Interviewer: The target is co-chaperonin GroES 1 from Rhodopirellula baltica: MATAKKINLRPLDDRVVVQPSEAEETTAGGIVLPDSAKEKPQRGTVVAVGPGKLLDSGNRGELSVSVGDVVIYGKYGGSEIEVDGHEMKILRESDILAKIG

The starting binder is an antibody Fv, numbered sequentially along each chain: VH: EVQLLESGGGLVQPGGSLRLSCAASGFTFSDYGMSWVRQAPGKGLEWVSSISASGGPIYYADSVKGRFTISRDNSKNTLYLQMNSLRAEDTAVYYCARSSIALGGSLNGFYVWGQGTTVTVSS VL: QAVLTQPASLSASPGASASLTCTLRSGINVRHYQIYWYQQKPGSPPQYLLRYNSDSDKQQGSGVPSRFSGSKDASANAGILLISGLQSEDEADYYCMILDFPDHVFGGGTKLTVL

The two are predicted to dock like this:
């Protein structure tokens, strides 16, 4: 029987694909955000990264995140997609607020 | 002390089924993603399947997709692998591994390993 | 076109250093991946050794001696496990692994002989 088709997601430029973590309501390190920031940041694992932004030199800018990094990003950052039944976020590098650890 | 203990291996004919269990102790099981990794006799390591801490996201290697089902029961601190339609190439030692960093699990490496349980598929 | 390629075997003398390579296929770049390393002795399960992403983002496994270290060789598109001050107990199989979403992918392993 034919193997199920694998869909490879290859982000362009400085885009990063993140799988959101399950229901975590605190920032990295356990710090509780002020009341004015009731839209809490999200946590997720980087699953794919783009090659970096194409520069005028013809080279690519270096991304600050790698596959496997656990990151904090804004709740409304990026675009949502579904891959093989799994919810993912496509972010720009600038949407990533911090790395855990 | 963190421990993972696999059981349920045995000899089975091609087309048969087995259910593996992995009893976890020494840590908060529900905080961690879990995985199965296998090793055929004299061969290298092959990832089989992973499941998130809550049982939400589940991933399978292409070689087992549609035949194997990973599951967990957080109230019993137990990980399971239901193996159906077994083939000779499924013969291996099956290891249970803790596959995530705490706090909701992630797609990370295998930090803690069990002792393994042997599955032999022979016609 | 395996995702990760490791040499099948490597030999080195006691007290010397061994450099074990884990080469990523063309189309993916080692700078974007965390490299995990595992040791397996005969008759035993694998043990986590270390993870290397960068000099500022790495982790040594619990109880793993500091003579084990990780690095990356960007020009070779490879992760490197360096074992210095080799001891007879370091004789084992060594596996590298990366997350190539959705898969966790292992290299084929390197059998290190200390003689």
């Amino acid at each position: 029987m034919a193997t199920a088709k694998k869909i490879n997601l290859r982000p362009l430029d400085d885009r990063v694909v993140v799988q959101p973590s399950e229901a975590e309501e605190t920032t990295a390190g356990g710090i509780v955000l002020p009341d004015s920031a009731k839209e809490k940041p999200q946590r997720g694992t980087v699953v794919a990264v783009g090659p970096g932004k194409l520069l005028d030199s013809g080279n690519r800018g270096e991304l600050s995140v790698s596959v496997g990094d656990v990151v904090i990003y804004g709740k409304y950052g990026g675009s949502e997609i579904e891959v093989d039944g799994h919810e993912m976020k496509i972010l720009r590098e600038s949407d990533i607020l911090a790395k855990i650890g | 002390e963190v421990q993972l203990l696999e059981s349920g291996g045995g000899l089975v004919q091609p087309g048969g089924s087995l259910r593996l269990s992995c009893a976890a102790s020494g840590f908060t099981f529900s905080d961690y993603g879990m995985s199965w990794v296998r090793q055929a006799p004299g061969k290298g390591l092959e990832w089989v399947s992973s499941i998130s801490a809550s049982g939400g996201p589940i991933y399978y290697a292409d070689s087992v997709k549609g035949r194997f089902t990973i599951s967990r029961d957080n109230s019993k601190n137990t990980l399971y692998l239901q193996m159906n339609s077994l083939r000779a190439e499924d013969t291996a030692v099956y290891y249970c591994a803790r596959s995530s960093i705490a706090l909701g699990g992630s797609l990370n490496g295998f930090y803690v390993w069990g002792q393994g349980t042997t599955v032999t598929v022979s016609s | 076109q395996a995702v990760l390629t490791q040499p099948a075997s490597l030999s080195a003398s006691p007290g010397a250093s061994a450099s074990l390579t884990c080469t990523l296929r063309s189309g993916i770049n080692v700078r974007h991946y965390q490299i995990y390393w595992y040791q397996q002795k005969p008759g035993s399960p694998p043990q986590y050794l270390l993870r290397y992403n960068s000099d500022s983002d790495k982790q040594q496994g619990s109880g793993v001696p500091s003579r084990f270290s990780g690095s990356k060789d960007a020009s070779a598109n490879a992760g490197i496990l360096l074992i210095s001050g080799l001891q007879s107990e370091d004789e084992a199989d060594y596996y590298c692994m990366i997350l190539d979403f959705p898969d966790h992918v292992f290299g084929g392993g390197t059998k290190l002989t200390v003689l």

Where do they meet?

Designer: Mostly on the target's strands and adjoining loops. The heavy chain reaches target Q19, E22, R43 and H86. The light chain covers a hydrophobic patch of target V47, V49, V67 and M88, with polar contacts to K6, S66 and D69. However believable, these structures and binding effects are computed, not measured.

Interviewer: The starting design is our incumbent, the best so far. How does light-chain F101->I compare?

Designer: F101, in CDR-L3, rests against target V47 and M88. The change is predicted to diminish binding greatly. The mutant cannot be placed reliably, so its contacts are unknown. Presumably a shorter, branched side chain cannot fill the space the ring occupies.

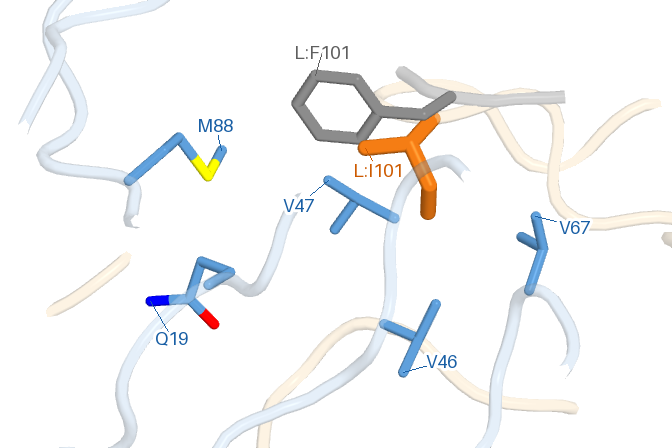
Light-chain F101->I near target V47, V67 and M88, with the old side chain gray, the new one orange and target residues blue. Dashes in these pictures mark polar contacts in a single prediction; the discussion ignores those that don't recur across predictions.

Interviewer: What about heavy-chain P57->N?

Designer: This CDR-H2 proline lies against target E22. Predicted binding is about the same, so the incumbent stays. Asparagine hydrogen-bonds to target Q19 and H86 and has a backbone hydrogen bond with E22. Those bonds may only repay the cost of stripping water from the polar groups.

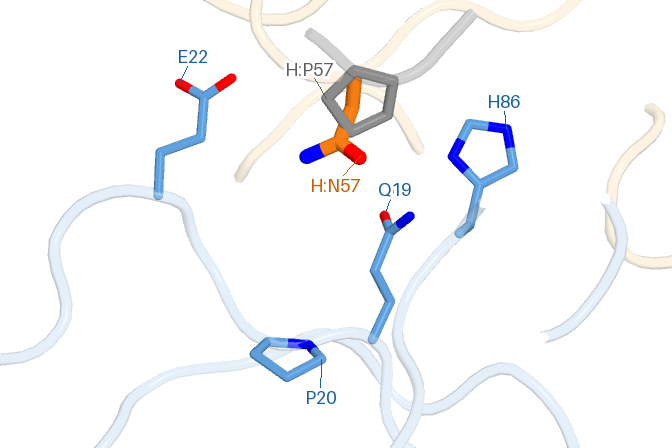
Heavy-chain P57->N beside target Q19, E22 and H86.

Interviewer: And light-chain L99->W?

Designer: L99, in CDR-L3, touches target V67. The change is computed to be neutral and is not kept. Tryptophan reaches target T45, V47 and G68, but contacts elsewhere disappear: heavy-chain D62 with target T3, heavy-chain L103 with target R43, and light-chain P102 with target K6. Gains and losses may cancel.

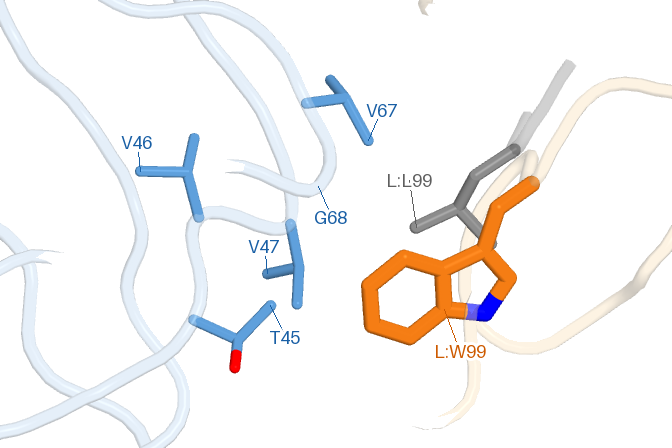
Light-chain L99->W with target T45, V47, V67 and G68.

Interviewer: The next mutant combines heavy-chain G55->A and L107->Y. What happens?

Designer: G55 in CDR-H2 grazes target E22, while L107 in CDR-H3 sits against target Q19 and T45. The pair leaves predicted binding essentially unchanged, and neither is carried forward. Alanine finds no lasting contact, and tyrosine only brushes leucine's partners. Heavy-chain Y59 and N108 gain packing on target Q19 and G68, respectively, perhaps offsetting hydrogen bonds to target E22 lost by heavy-chain S52 and S54.

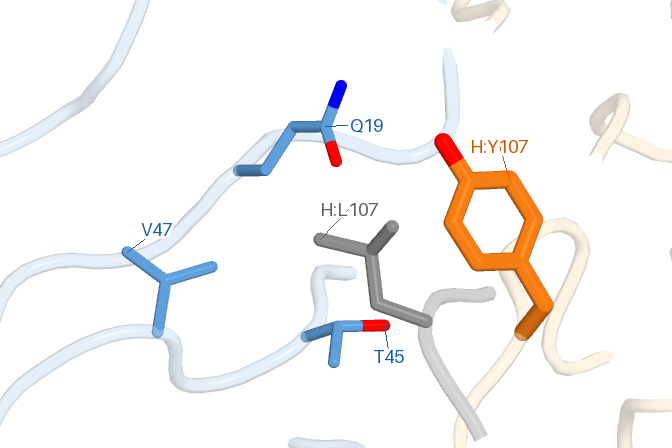
Heavy-chain L107->Y near target Q19, T45 and V47.

Interviewer: How does heavy-chain L103->S fare?

Designer: L103, in CDR-H3, has a backbone hydrogen bond with target R43. Serine is computed to be unfavorable, so leucine stays. There is no trustworthy model of this complex. Since serine has the same backbone, my guess is that leucine's side chain helps position the loop or adds hydrophobic contact.

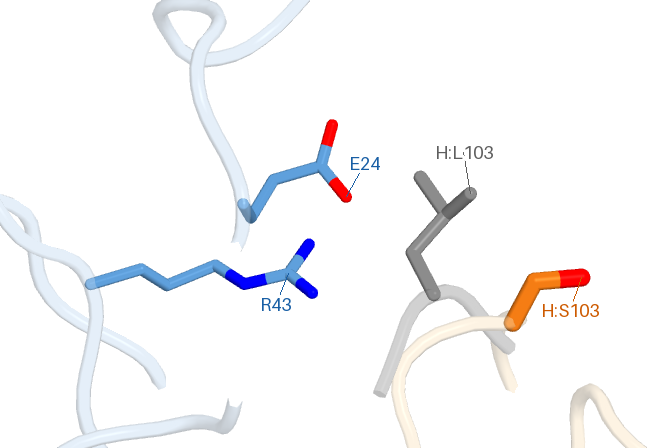
Heavy-chain L103->S, with the mutant overlaid on the incumbent's pose, near target E24 and R43.

Interviewer: Suppose heavy-chain P57->F comes together with light-chain L99->W.

Designer: The proline touches target E22, and the leucine target V67. Together the changes are predicted to boost binding, making this mutant the incumbent. F57 spreads across target Q19, E22 and H86, while W99 meets T45 and G68. Tryptophan was neutral alone, which suggests that phenylalanine's broad face matters, but it could be acting independently or with the tryptophan.

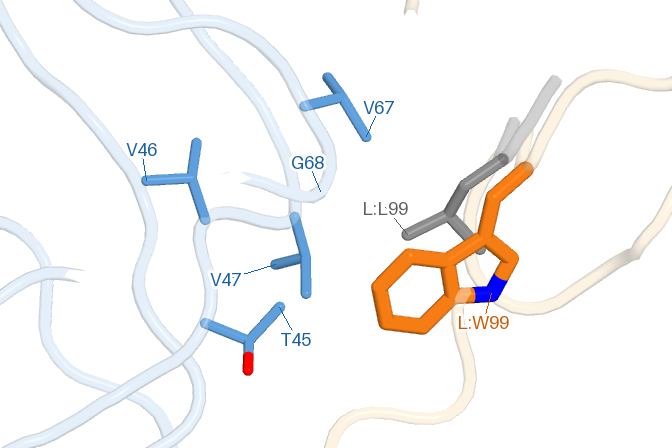
Light-chain L99->W in the double mutant, beside target T45, V47, V67 and G68.

Interviewer: With those in place, what does light-chain Q34->H do?

Designer: Q34, in CDR-L1, hydrogen-bonds to target D69 and the backbone of V67. Histidine is computed to be highly favorable and joins the incumbent. It keeps only the D69 bond, while light-chain W99 gains contact with target V67 and light-chain F101 with target Q19. A compact polar ring may satisfy the aspartate while letting those aromatics settle more closely.

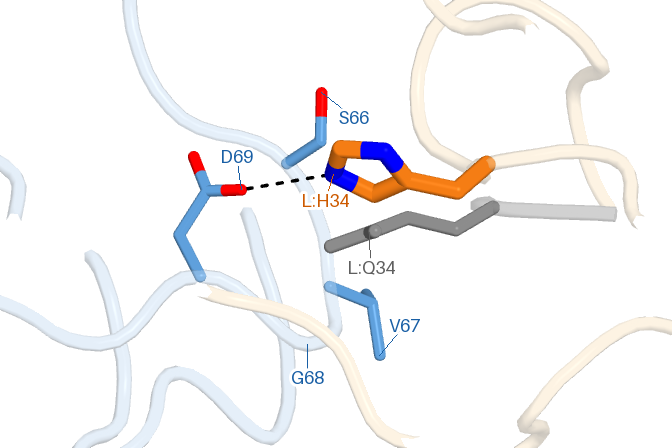
Light-chain Q34->H beside target S66, V67, G68 and D69.

Interviewer: What about heavy-chain G105->W with light-chain H34->Q?

Designer: G105, in CDR-H3, just reaches target V70, and H34 bonds to target D69. This mutant is predicted to diminish binding sharply and is dropped. Tryptophan lies against target S21, R43 and V70. Glutamine resumes its earlier bonds, and light-chain W99 loses target V67. Undoing the histidine could explain the decline, so the tryptophan's own effect is unclear.

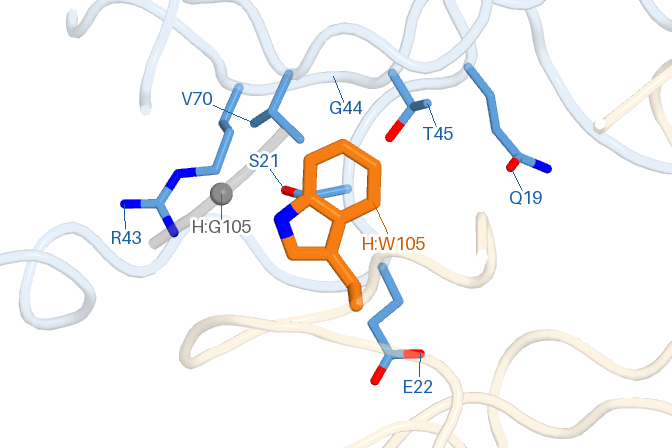
Heavy-chain G105->W, with the old binder overlaid on the new pose, near target S21, R43 and V70.

Interviewer: And heavy-chain S106->N?

Designer: This CDR-H3 serine contacts target V70. The computed effect is negligible, so serine stays. Asparagine hardly reaches V70, light-chain F101 loses target Q19, and light-chain R31 gains a salt bridge with target E62. These shifts may balance out.

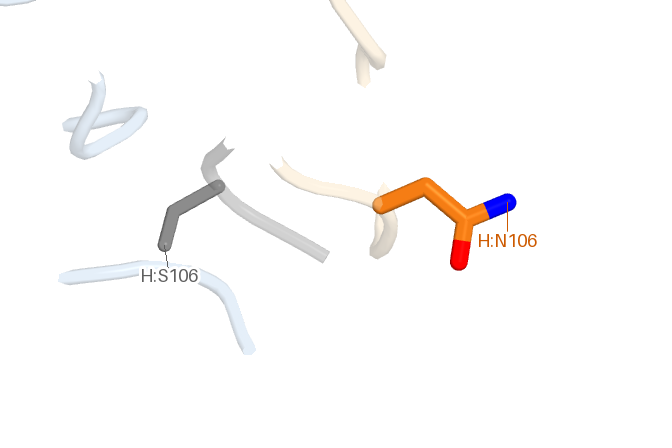
Heavy-chain S106->N, with the old binder overlaid on the new pose and no target residue close enough to draw.

Interviewer: How about heavy-chain L107->M plus light-chain F101->V?

Designer: In the incumbent, L107 bonds backbone to backbone with target G68, and F101 covers target Q19, V47 and M88. The pair is computed to be strongly unfavorable, and the incumbent stands. The binder shifts, methionine has no stable contact, and valine retains only V47. The changes are not separated here, but the earlier isoleucine mutant makes the missing ring a likely contributor.

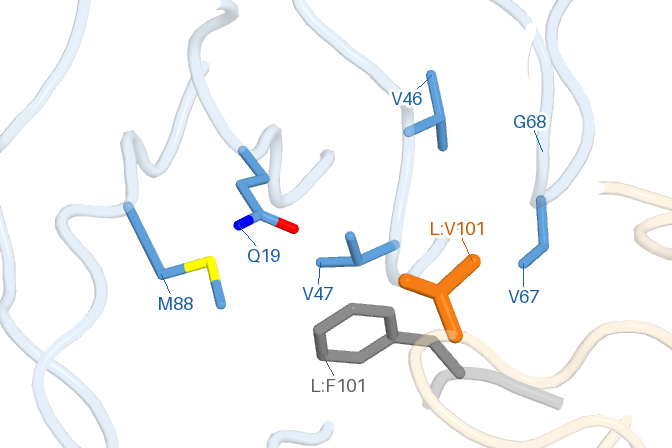
Light-chain F101->V with target Q19, V47 and M88.

Interviewer: What comes of heavy-chain S52->D with light-chain W99->F?

Designer: S52, in CDR-H2, hydrogen-bonds to target E22, while W99 spans target T45, V67 and G68. These changes are predicted to diminish binding, so neither is kept. Aspartate makes no steady contact, and phenylalanine touches only G68. Heavy-chain G56 also loses its backbone bond with target E22, and light-chain D103 its salt bridge with target K6. Repulsion from E22, the smaller ring, or both could be responsible.

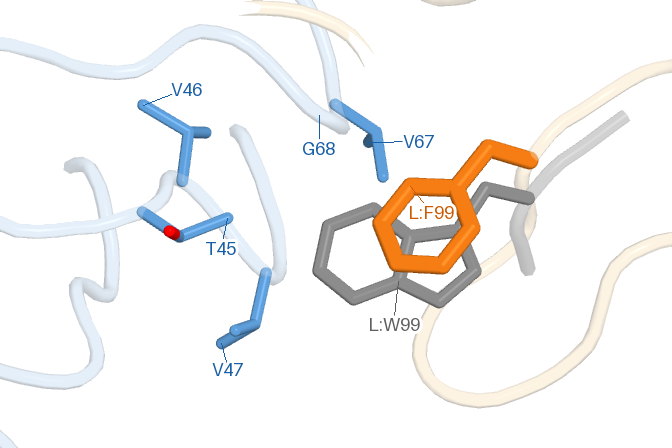
Light-chain W99->F near target T45, V67 and G68.

Interviewer: What does light-chain H34->F do?

Designer: H34 supplies a hydrogen bond to target D69. Phenylalanine is computed to be very unfavorable, so histidine remains. The new ring presses against target G68 and D69 without that bond, and light-chain W99 and F101 lose target V67 and Q19, respectively. Covering a carboxylate with a nonpolar ring is probably costly. Since glutamine also bonds to D69, histidine's advantage seems to combine polarity and shape.

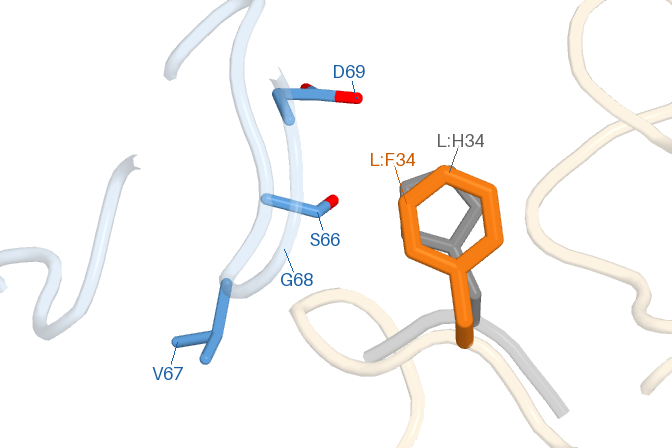
Light-chain H34->F beside target V67, G68 and D69.

Interviewer: And if heavy-chain S106->Y is the change?

Designer: The serine rests on target V70. Tyrosine is predicted to leave binding much as it is, and is not adopted. It skims target Q19 and T45. Light-chain R31 gains a salt bridge with target E62, while light-chain D57 loses one with target K99. As with asparagine, the side chain seems to contribute little here.

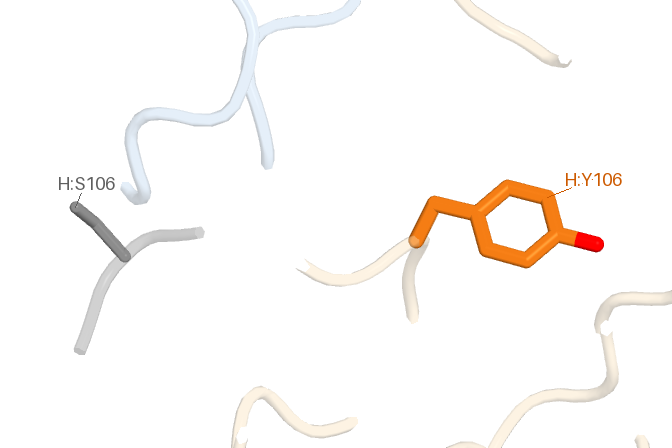
Heavy-chain S106->Y, with the old binder overlaid on the new pose and no target residue within drawing range.

Interviewer: How does light-chain N53->D compare?

Designer: N53, in CDR-L2, hydrogen-bonds to target S66. This change is computed to be neutral, leaving the incumbent in place. Aspartate keeps the bond but brings a negative charge near target D69. A salt bridge between light-chain R31 and target E62 appears again and might compensate.

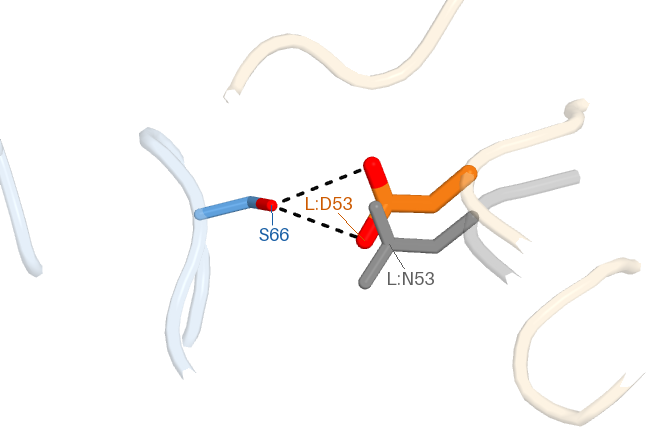
Light-chain N53->D beside target S66.

Interviewer: What about heavy-chain S54->L?

Designer: S54, in CDR-H2, hydrogen-bonds to target E22. Leucine is predicted to boost binding, and this mutant becomes the incumbent. L54 lies along E22 and forms a backbone hydrogen bond with it, and heavy-chain A53 gains such a bond too. Heavy-chain S106 now bonds to target T45, and light-chain W99 reaches target V47, though light-chain F101 loses target Q19. Leucine probably covers the glutamate's nonpolar stem while the backbone supplies polar partners.

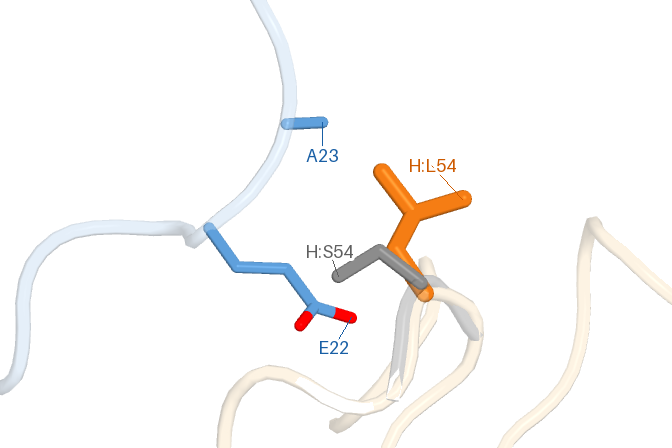
Heavy-chain S54->L beside target E22 and A23.

Interviewer: Which design ranks highest overall?

Designer: The one carrying heavy-chain S54->L and P57->F with light-chain Q34->H and L99->W: VH: EVQLLESGGGLVQPGGSLRLSCAASGFTFSDYGMSWVRQAPGKGLEWVSSISALGGFIYYADSVKGRFTISRDNSKNTLYLQMNSLRAEDTAVYYCARSSIALGGSLNGFYVWGQGTTVTVSS VL: QAVLTQPASLSASPGASASLTCTLRSGINVRHYHIYWYQQKPGSPPQYLLRYNSDSDKQQGSGVPSRFSGSKDASANAGILLISGLQSEDEADYYCMIWDFPDHVFGGGTKLTVL

Together these changes are predicted to boost binding greatly over the start, and the interface is modelled with confidence.

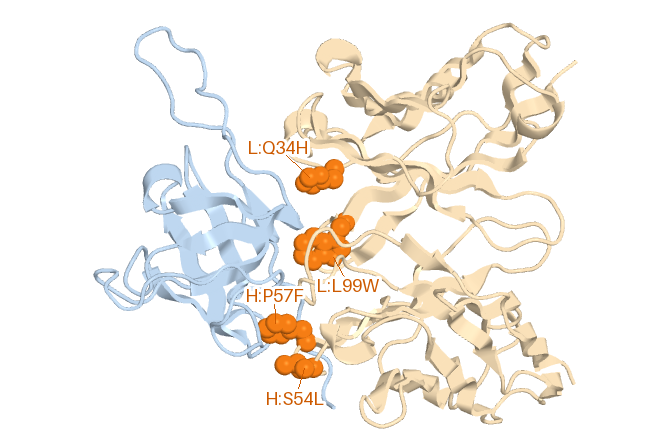
The whole final complex, with the target pale blue, the binder pale orange and side chains that differ from the start as orange spheres.

Interviewer: So what does this target want from a binder?

Designer: The predictions favor large aromatics over its hydrophobic patch: light-chain F101 on target V47 and M88, and, less certainly, light-chain W99 across target T45, V47, V67 and G68. Beside target D69, they favor histidine at light-chain 34. Around target E22, they favor hydrogen bonds from heavy-chain S52 and the CDR-H2 backbone, flanked by nonpolar heavy-chain L54 and F57. Near target R43, they prefer leucine to serine at heavy-chain 103, whereas heavy-chain 106 is tolerant.

They argue against small branched residues at light-chain 101 and against glutamine or phenylalanine at light-chain 34. An acid at heavy-chain 52 and a smaller ring at light-chain 99 are disfavored at least in combination. Extra hydrogen bonds alone need not improve predicted binding: the favored designs add close packing while keeping polar partners for target E22 and D69.